# A minibinder against ribosomal protein bL9, side chain by side chain

One tyrosine stands out at this site on bacterial large ribosomal subunit protein bL9: it offers both a ring to pack against and a hydrogen bond, amid several lysines and arginines. Nothing here comes from an assay; all structures and effects on binding are computed.

Target: MEVILKRDFISLGYEGDICKVKDGYARNYLIPRNIAVVKNAANLRTLAQMQKSLEKKRAKRKMEAEILKGKIVDITVVIPMKVAENGKLYGSVSQQTIVDALKEKEIDINKRDVHMEKHIKELGDFEVEIKLYHSVNANIKIKVVNVDENAAAEEVKEENTAAVEA

Starting minibinder: MSRKEALEELVRRLRKYRRLVREKGSANPEPMEVLMDILDLIDDIGLSDALMKRITNLADDSEKLPDEELIKKTNETIEAVKKEIRS

Predicted structure:
Amino acid sequence: MEVILKRDFISLGYEGDICKVKDGYARNYLIPRNIAVVKNAANLRTLAQMQKSLEKKRAKRKMEAEILKGKIVDITVVIPMKVAENGKLYGSVSQQTIVDALKEKEIDINKRDVHMEKHIKELGDFEVEIKLYHSVNANIKIKVVNVDENAAAEEVKEENTAAVEA
Amino acid sequence: MSRKEALEELVRRLRKYRRLVREKGSANPEPMEVLMDILDLIDDIGLSDALMKRITNLADDSEKLPDEELIKKTNETIEAVKKEIRS
Repeated sequence: MEVILKRDFISLGYEGDICKVKDGYARNYLIPRNIAVVKNAANLRTLAQMQKSLEKKRAKRKMEAEILKGKIVDITVVIPMKVAENGKLYGSVSQQTIVDALKEKEIDINKRDVHMEKHIKELGDFEVEIKLYHSVNANIKIKVVNVDENAAAEEVKEENTAAVEA
Repeated sequence: MSRKEALEELVRRLRKYRRLVREKGSANPEPMEVLMDILDLIDDIGLSDALMKRITNLADDSEKLPDEELIKKTNETIEAVKKEIRS
């Protein structure tokens, strides 16, 4: 069936979008939770009356997303992790881990906007895409480091920088 | 499809959801798509109100809870569906 979104819903789209979904998904979840309404003549008339307000909201959200993209493109997020004896991480870097790290930089995003195929379970350099709005995406660099080696690496980097400057 | 077959399919989809949450994380599209398929399937089964609520609440929980807690709740849901197969 087709539904009209009543609010932003990351997996489907934005307020006012018309989505085609499976009937049971709409009846058992989207409609009872007031996430969407059935696409019918009455609801299309309501949507039409709201179009000017929705256009203002979308323009504002797109502008905010473009500004945020300018702040976060080229950011490298360093995530110190504990490493077990066998060289594997004790845990993993998840979407929530990245959200928490960005929040420390005063950047708020939703975990579902962070695109990762799998949690990161090893040290290294990774690139993660963040969806900020329709057609507004930013890539960030993730550096997963050993918490003990990170402290040592930071100290060596500072010494090298001072030597070069001298 | 018989009611028993539909309940067995529900168990299969719940196990698939659990596996994808473990492997890819609940925020990714693949487990979300399976969850949508689960919510569509239950329309035809005639589940108890309690089980229906448990399954629809799992969709809410997928937005909020850590993956480990989601796996735990999915396991509980699987066991509840298996119990209904036997009744």

That tyrosine is the target's Tyr29, in a helical stretch with Gly24, Tyr25, Asn28 and Arg33. Mutations are always in the binder, and each mutant is built on and compared with the best design so far, the working design.

## The face against the tyrosines

The first mutant changes Asn28 to Ser, Met36 to Leu and Leu39 to Phe. Binder Asn28 hydrogen-bonds to target Gln95 and the backbone of Met116 and Glu117. Met36 rests on target Tyr25, and Leu39 on both tyrosines. Predicted binding moves downward. Leu36 and Phe39 keep their contacts, but Ser28 loses those hydrogen bonds, perhaps because serine is too short.

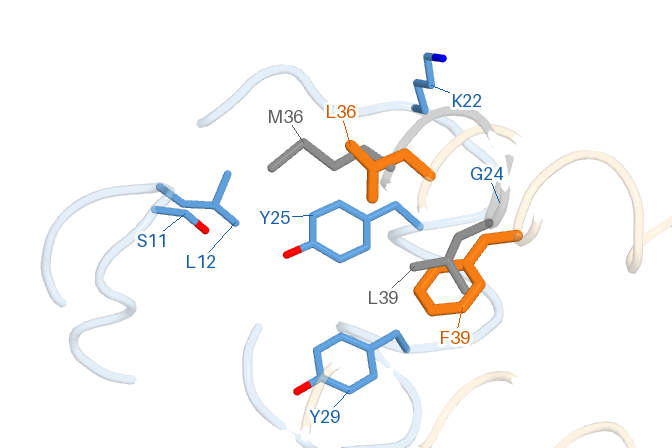
Leu39 to Phe and Met36 to Leu near target Tyr25 and Tyr29, with old side chains gray, new ones orange and target residues blue. These views use one predicted model apiece and draw its polar contacts as dashes; the text counts only contacts that most of the models share.

Next come Met36 to Lys, Met52 to Phe and Ala59 to Gly. Met36 lies on target Tyr25, Met52 grazes target Asn28, and Ala59 leans on target Tyr29. For this set, predicted binding is higher, and it becomes the working design. Lys36 still covers Tyr25, Phe52 packs against Asn28, and the backbones of binder Gly59 and Asp60 hydrogen-bond to Tyr29. Removing a methyl may let the tyrosine approach, though no mutation is isolated.

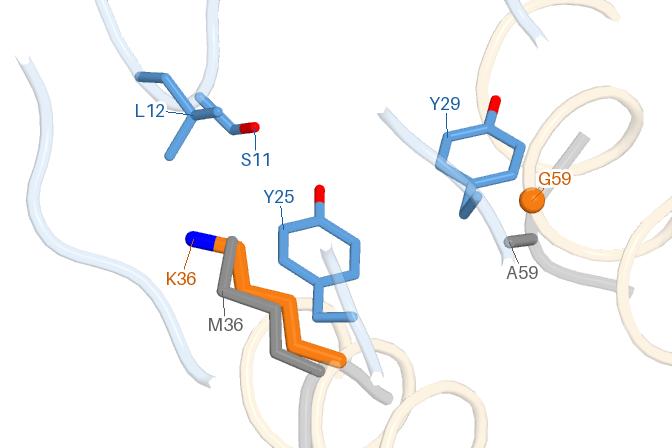
Met36 to Lys and Ala59 to Gly with target Tyr25 and Tyr29.

Ala27 to Val and Leu39 to Ile alter a loop residue touching target Gln95, Lys111 and Arg112, and the residue spanning both tyrosines. The prediction is favorable, and both carry forward. Ile39 keeps leucine's contacts, while Val27 also reaches target Ile10. That extra nonpolar packing plausibly outweighs the backbone hydrogen bonds lost at binder Thr56 and Ser62.

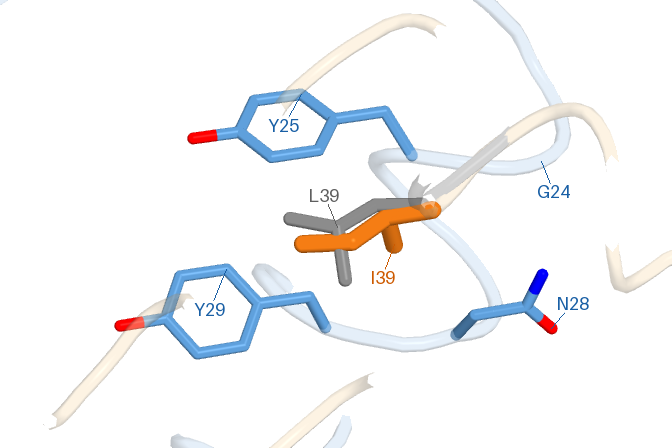
Leu39 to Ile with target Tyr25, Asn28 and Tyr29.

## Outer positions and the end of helix 1

Glu33 to Asn and Glu84 to Ala replace residues with no lasting target contact. Against the working design, modelled binding is equivalent, and neither is kept. The replacements make no stable contact either, which probably explains it.

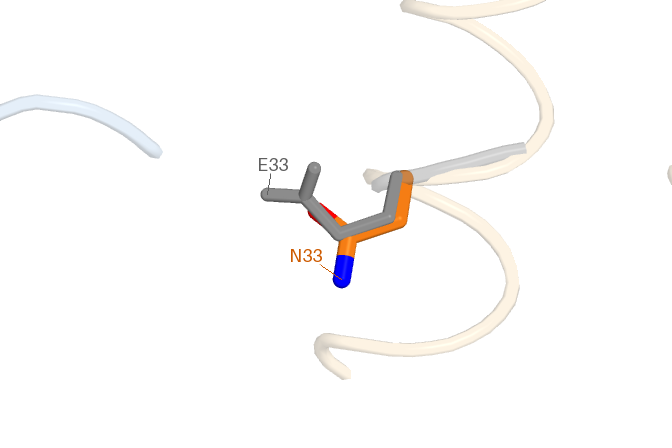
Glu33 to Asn, with no target residue close enough to draw.

Another mutant pairs Arg22 to Ser with Leu65 to Asp. Arg22's backbone hydrogen-bonds to target His119, and Leu65 brushes target Lys111. Affinity is estimated to be close to that of the working design, which stays. Ser22 keeps the bond, as a main-chain interaction allows, and Asp65's new backbone bond to Lys111 brings no evident benefit.

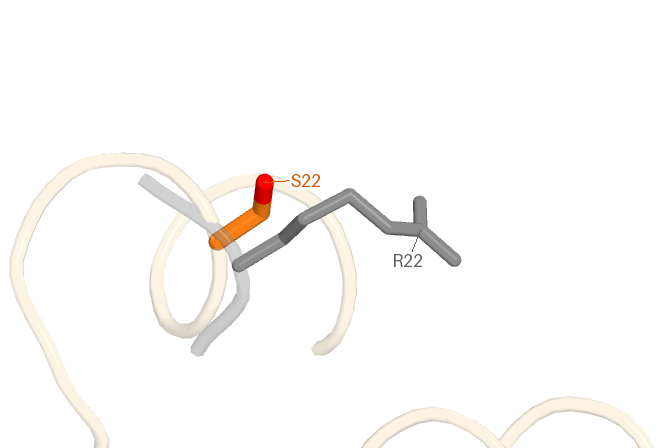
Arg22 to Ser, with no target residue in drawing range.

Val21 to Phe, Glu23 to Asp and Asn57 to Arg follow. Val21 skims target His119, Glu23 pairs with it backbone to backbone, and Asn57 hydrogen-bonds to target Arg33. With these applied, binding is expected to be reduced. The binder shifts, Phe21 and Asp23 leave His119, and Arg57 hardly meets Arg33. Backbone bonds from binder Lys24 and Gly25 also disappear, suggesting that the end of helix 1 is unseated.

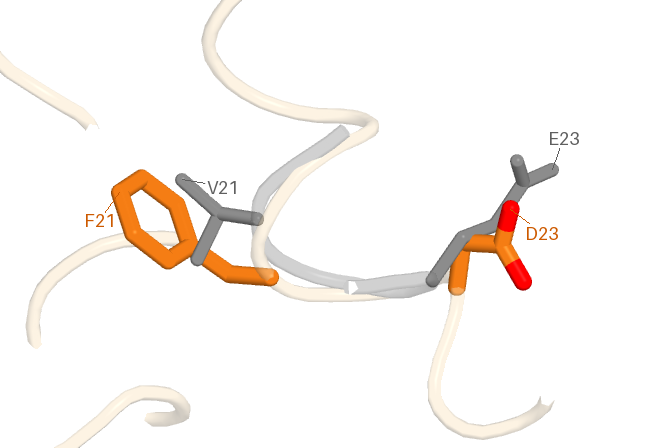
Glu23 to Asp and Val21 to Phe, with the old binder laid onto the new pose.

## Helix 2 and the flanking loops

In Met32 to Ile, Asp44 to Gly and Gly46 to Asp, only Met32 starts with steady partners, target Ile10 and Ser11. Predicted binding moves upward, and all three join the working design. Ile32 touches the same pair and the other positions remain unengaged, so the contacts do not explain the gain.

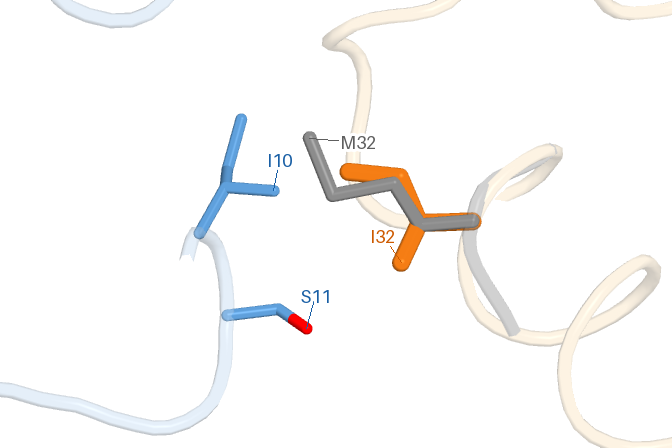
Met32 to Ile with target Ile10 and Ser11.

The next mutant returns Ile32 to Met and changes Ile39 to Lys and Ile42 to Glu. On the target, Ile32 meets Ile10 and Ser11, Ile39 covers both tyrosines, and Ile42 grazes Asn28. For this mutant, predicted binding is far lower, and no reliable pose emerges. Methionine served at 32 earlier, so the likeliest cause is lysine's charge where a hydrophobic side chain lay against the rings.

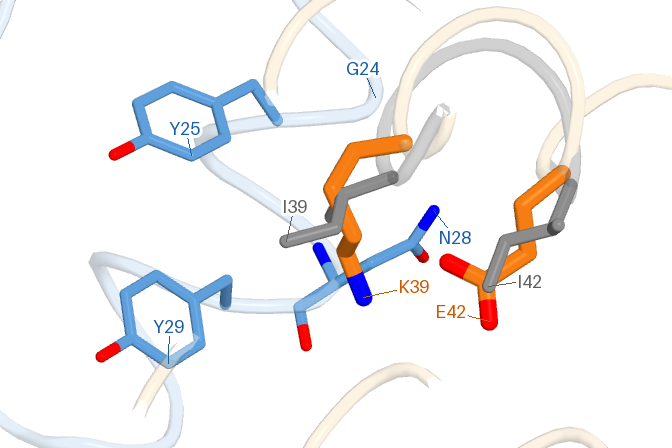
Ile39 to Lys and Ile42 to Glu, laid onto the earlier pose near target Tyr25, Asn28 and Tyr29.

Arg22 to His, Glu23 to Phe and Ser26 to Ala change two residues whose backbones bond to target His119 and one that brushes target Lys111. The prediction is strongly unfavorable. Those bonds vanish, binder Lys24 loses target Gln95 and Lys118, and binder Val27 leaves target Ile10. Even main-chain contacts seem to depend on side chains that preserve the local shape.

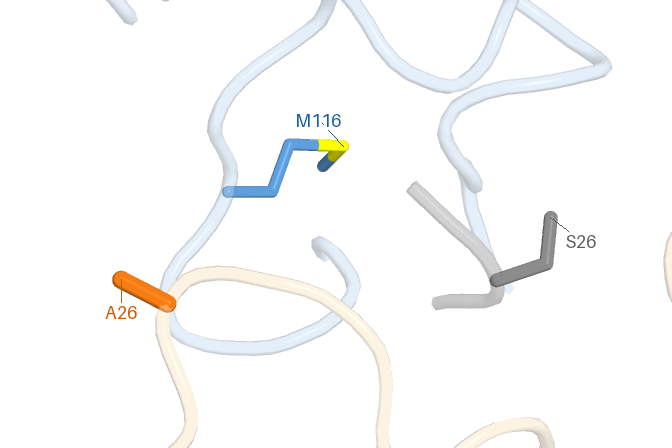
Ser26 to Ala near target Met116, with the old binder laid onto the new pose.

Now take Ile42 to Glu, Phe52 to Leu and Leu65 to Phe. Ile42 skims target Asn28, Phe52 rests against it, and Leu65 just reaches target Lys111. Versus the working design, computed binding is equivalent, so nothing is adopted. Leu52 loses its contact, but new backbone bonds from binder Phe65 and Leu41 may compensate. Glu42 is tolerated here, which strengthens the earlier suspicion of Lys39.

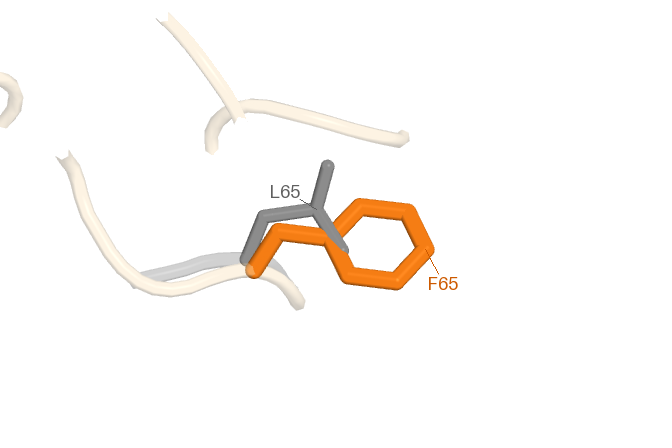
Leu65 to Phe, with no target residue near enough to show.

## The binder's acidic side chains

Ser26 to Asn comes with Asp60 to Leu and Glu63 to Lys. Ser26 grazes target Lys111. Asp60 hydrogen-bonds to target Tyr29 and forms a salt bridge with Arg33, while Glu63 pairs with target Arg7 and lies against Phe9. Estimated affinity is far below the working design's, with no trustworthy pose. Removing two carboxylates and adding a positive charge near arginines probably spoils the charge match.

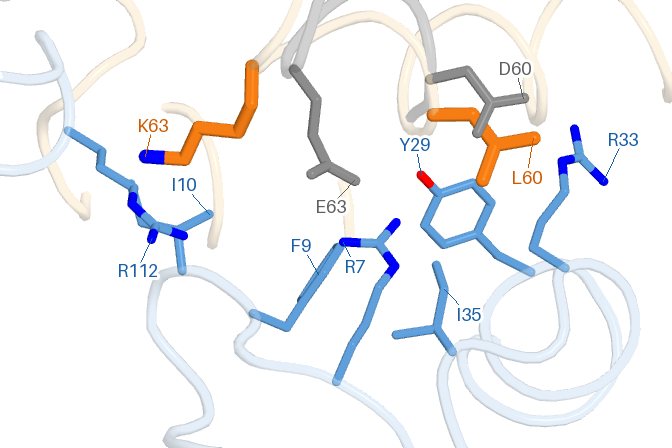
Asp60 to Leu and Glu63 to Lys, laid onto the earlier pose near target Arg7, Phe9, Tyr29 and Arg33.

Next are Lys24 to Gln, Asp40 to Ser and Ile42 to Met. Lys24 touches target Lys118 and bonds through its backbone to Gln95. Asp40 lies against target Lys22 and hydrogen-bonds to the Gly24 backbone, and Ile42 brushes target Asn28. With these applied, modelled binding is reduced. Gln24 loses Lys118, and Ser40 stays close but drops the backbone bond. A carboxylate suits the exposed amides at a helix's start, so serine may be a poor substitute.

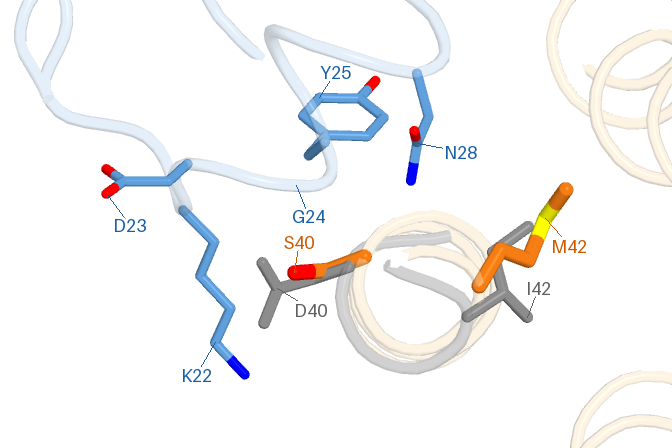
Asp40 to Ser and Ile42 to Met with target Lys22, Gly24 and Asn28.

Glu63 to Ile is combined with Pro66 to Arg and Asp67 to Ala. Glu63 and Asp67 form salt bridges with target Arg7 and Lys111 respectively, and Pro66 skims that lysine. Predicted binding moves sharply downward, and the binder cannot be placed with confidence. Again two acids go and a base arrives, suggesting an electrostatic cause without singling out a position.

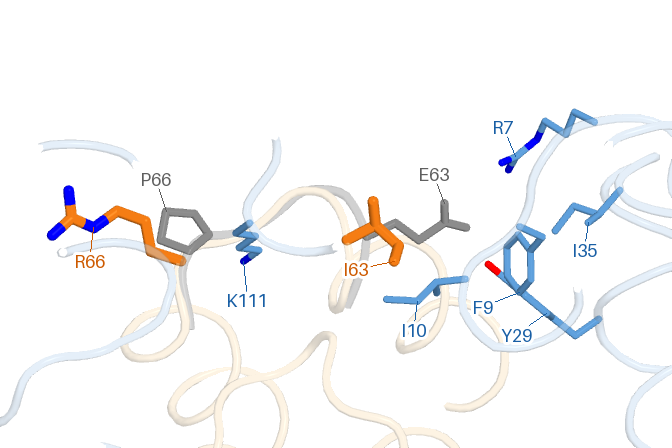
Glu63 to Ile and Pro66 to Arg, laid onto the earlier pose near target Arg7, Phe9 and Lys111.

## Around target Ile10 and Gly24

Val27 to Gln and Ile32 to Glu replace both residues resting on target Ile10. For this pair, predicted binding is far lower. Gln27 hydrogen-bonds to target Arg112 and Glu32 only brushes target Ser11 and Arg112, while neither holds Ile10. A new polar bond apparently cannot replace the hydrophobic packing.

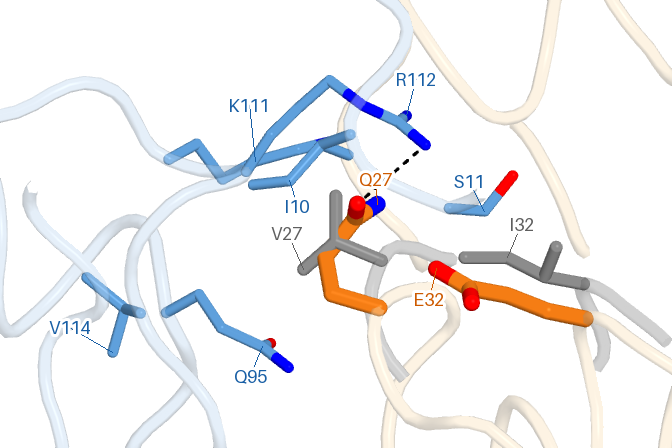
Val27 to Gln and Ile32 to Glu with target Ile10, Ser11 and Arg112.

Then come Val27 to Gly and Lys36 to Asn. Val27 nestles among target Ile10, Gln95, Lys111 and Arg112, while Lys36 bonds to target Ser11 and lies on Tyr25. The computed effect is strongly unfavorable. Asn36 packs against Tyr25 and bonds to it, but Gly27 makes only glancing contacts and binder Ile32 loses Ile10. Glycine probably leaves a gap and loosens the loop.

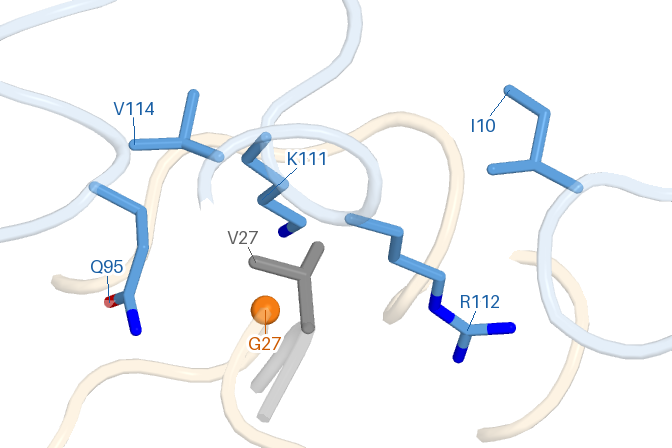
Val27 to Gly with target Ile10, Gln95, Lys111 and Arg112.

Asp40 to Glu, Ile42 to Leu and Asn57 to His involve, respectively, the bond to target Gly24, a light touch on target Asn28 and a hydrogen bond to target Arg33. Estimated affinity is close to that of the working design, which is retained. Glu40 bonds to the backbone of target Gly24 and Tyr25, consistent with either acid serving there. Leu42 stays marginal, and His57 gives up the Arg33 bond without evident net cost.

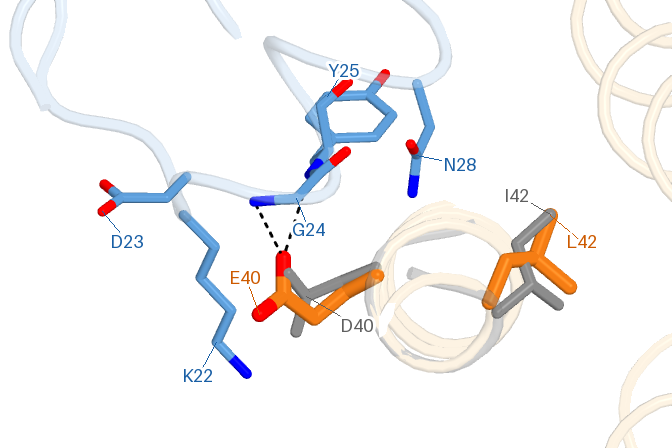
Asp40 to Glu and Ile42 to Leu with target Gly24, Tyr25 and Asn28.

## The whole interface

The best design overall is predicted to bind far better than the start, with a confidently modelled interface. It carries Ala27 to Val, Met32 to Ile, Met36 to Lys, Leu39 to Ile, Asp44 to Gly, Gly46 to Asp, Met52 to Phe and Ala59 to Gly.

Final sequence: MSRKEALEELVRRLRKYRRLVREKGSVNPEPIEVLKDIIDLIDGIDLSDALFKRITNLGDDSEKLPDEELIKKTNETIEAVKKEIRS

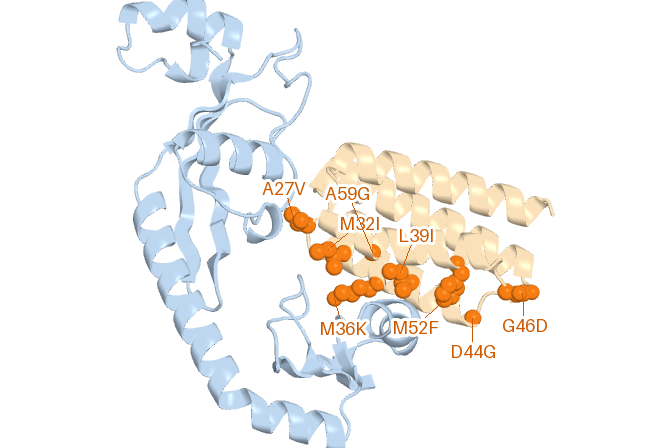
The final complex, target pale blue and binder pale orange, with side chains that differ from the start as orange spheres.

Since mutations come in groups, single-position preferences are inferences. The predictions favor branched hydrophobic side chains in two places: binder Val27 and Ile32 against target Ile10, and binder Ile39 across target Tyr25 and Tyr29. Nearby, they favor binder Lys36, Phe52 and Gly59 as a set.

Around that packing, they favor acids: Asp or Glu at 40 for the target's Gly24 backbone, and Asp60, Glu63 and Asp67 for target Arg33, Arg7 and Lys111. They also favor keeping binder Asn28 on the target's Met116 and Glu117 backbone, and the end of helix 1 against target His119. Binder positions 33, 42, 65 and 84 look tolerant. The changes they disfavor are polar residues or gaps at 27, 32 and 39, reshaping the end of helix 1, and trading negative charge for positive opposite this basic surface.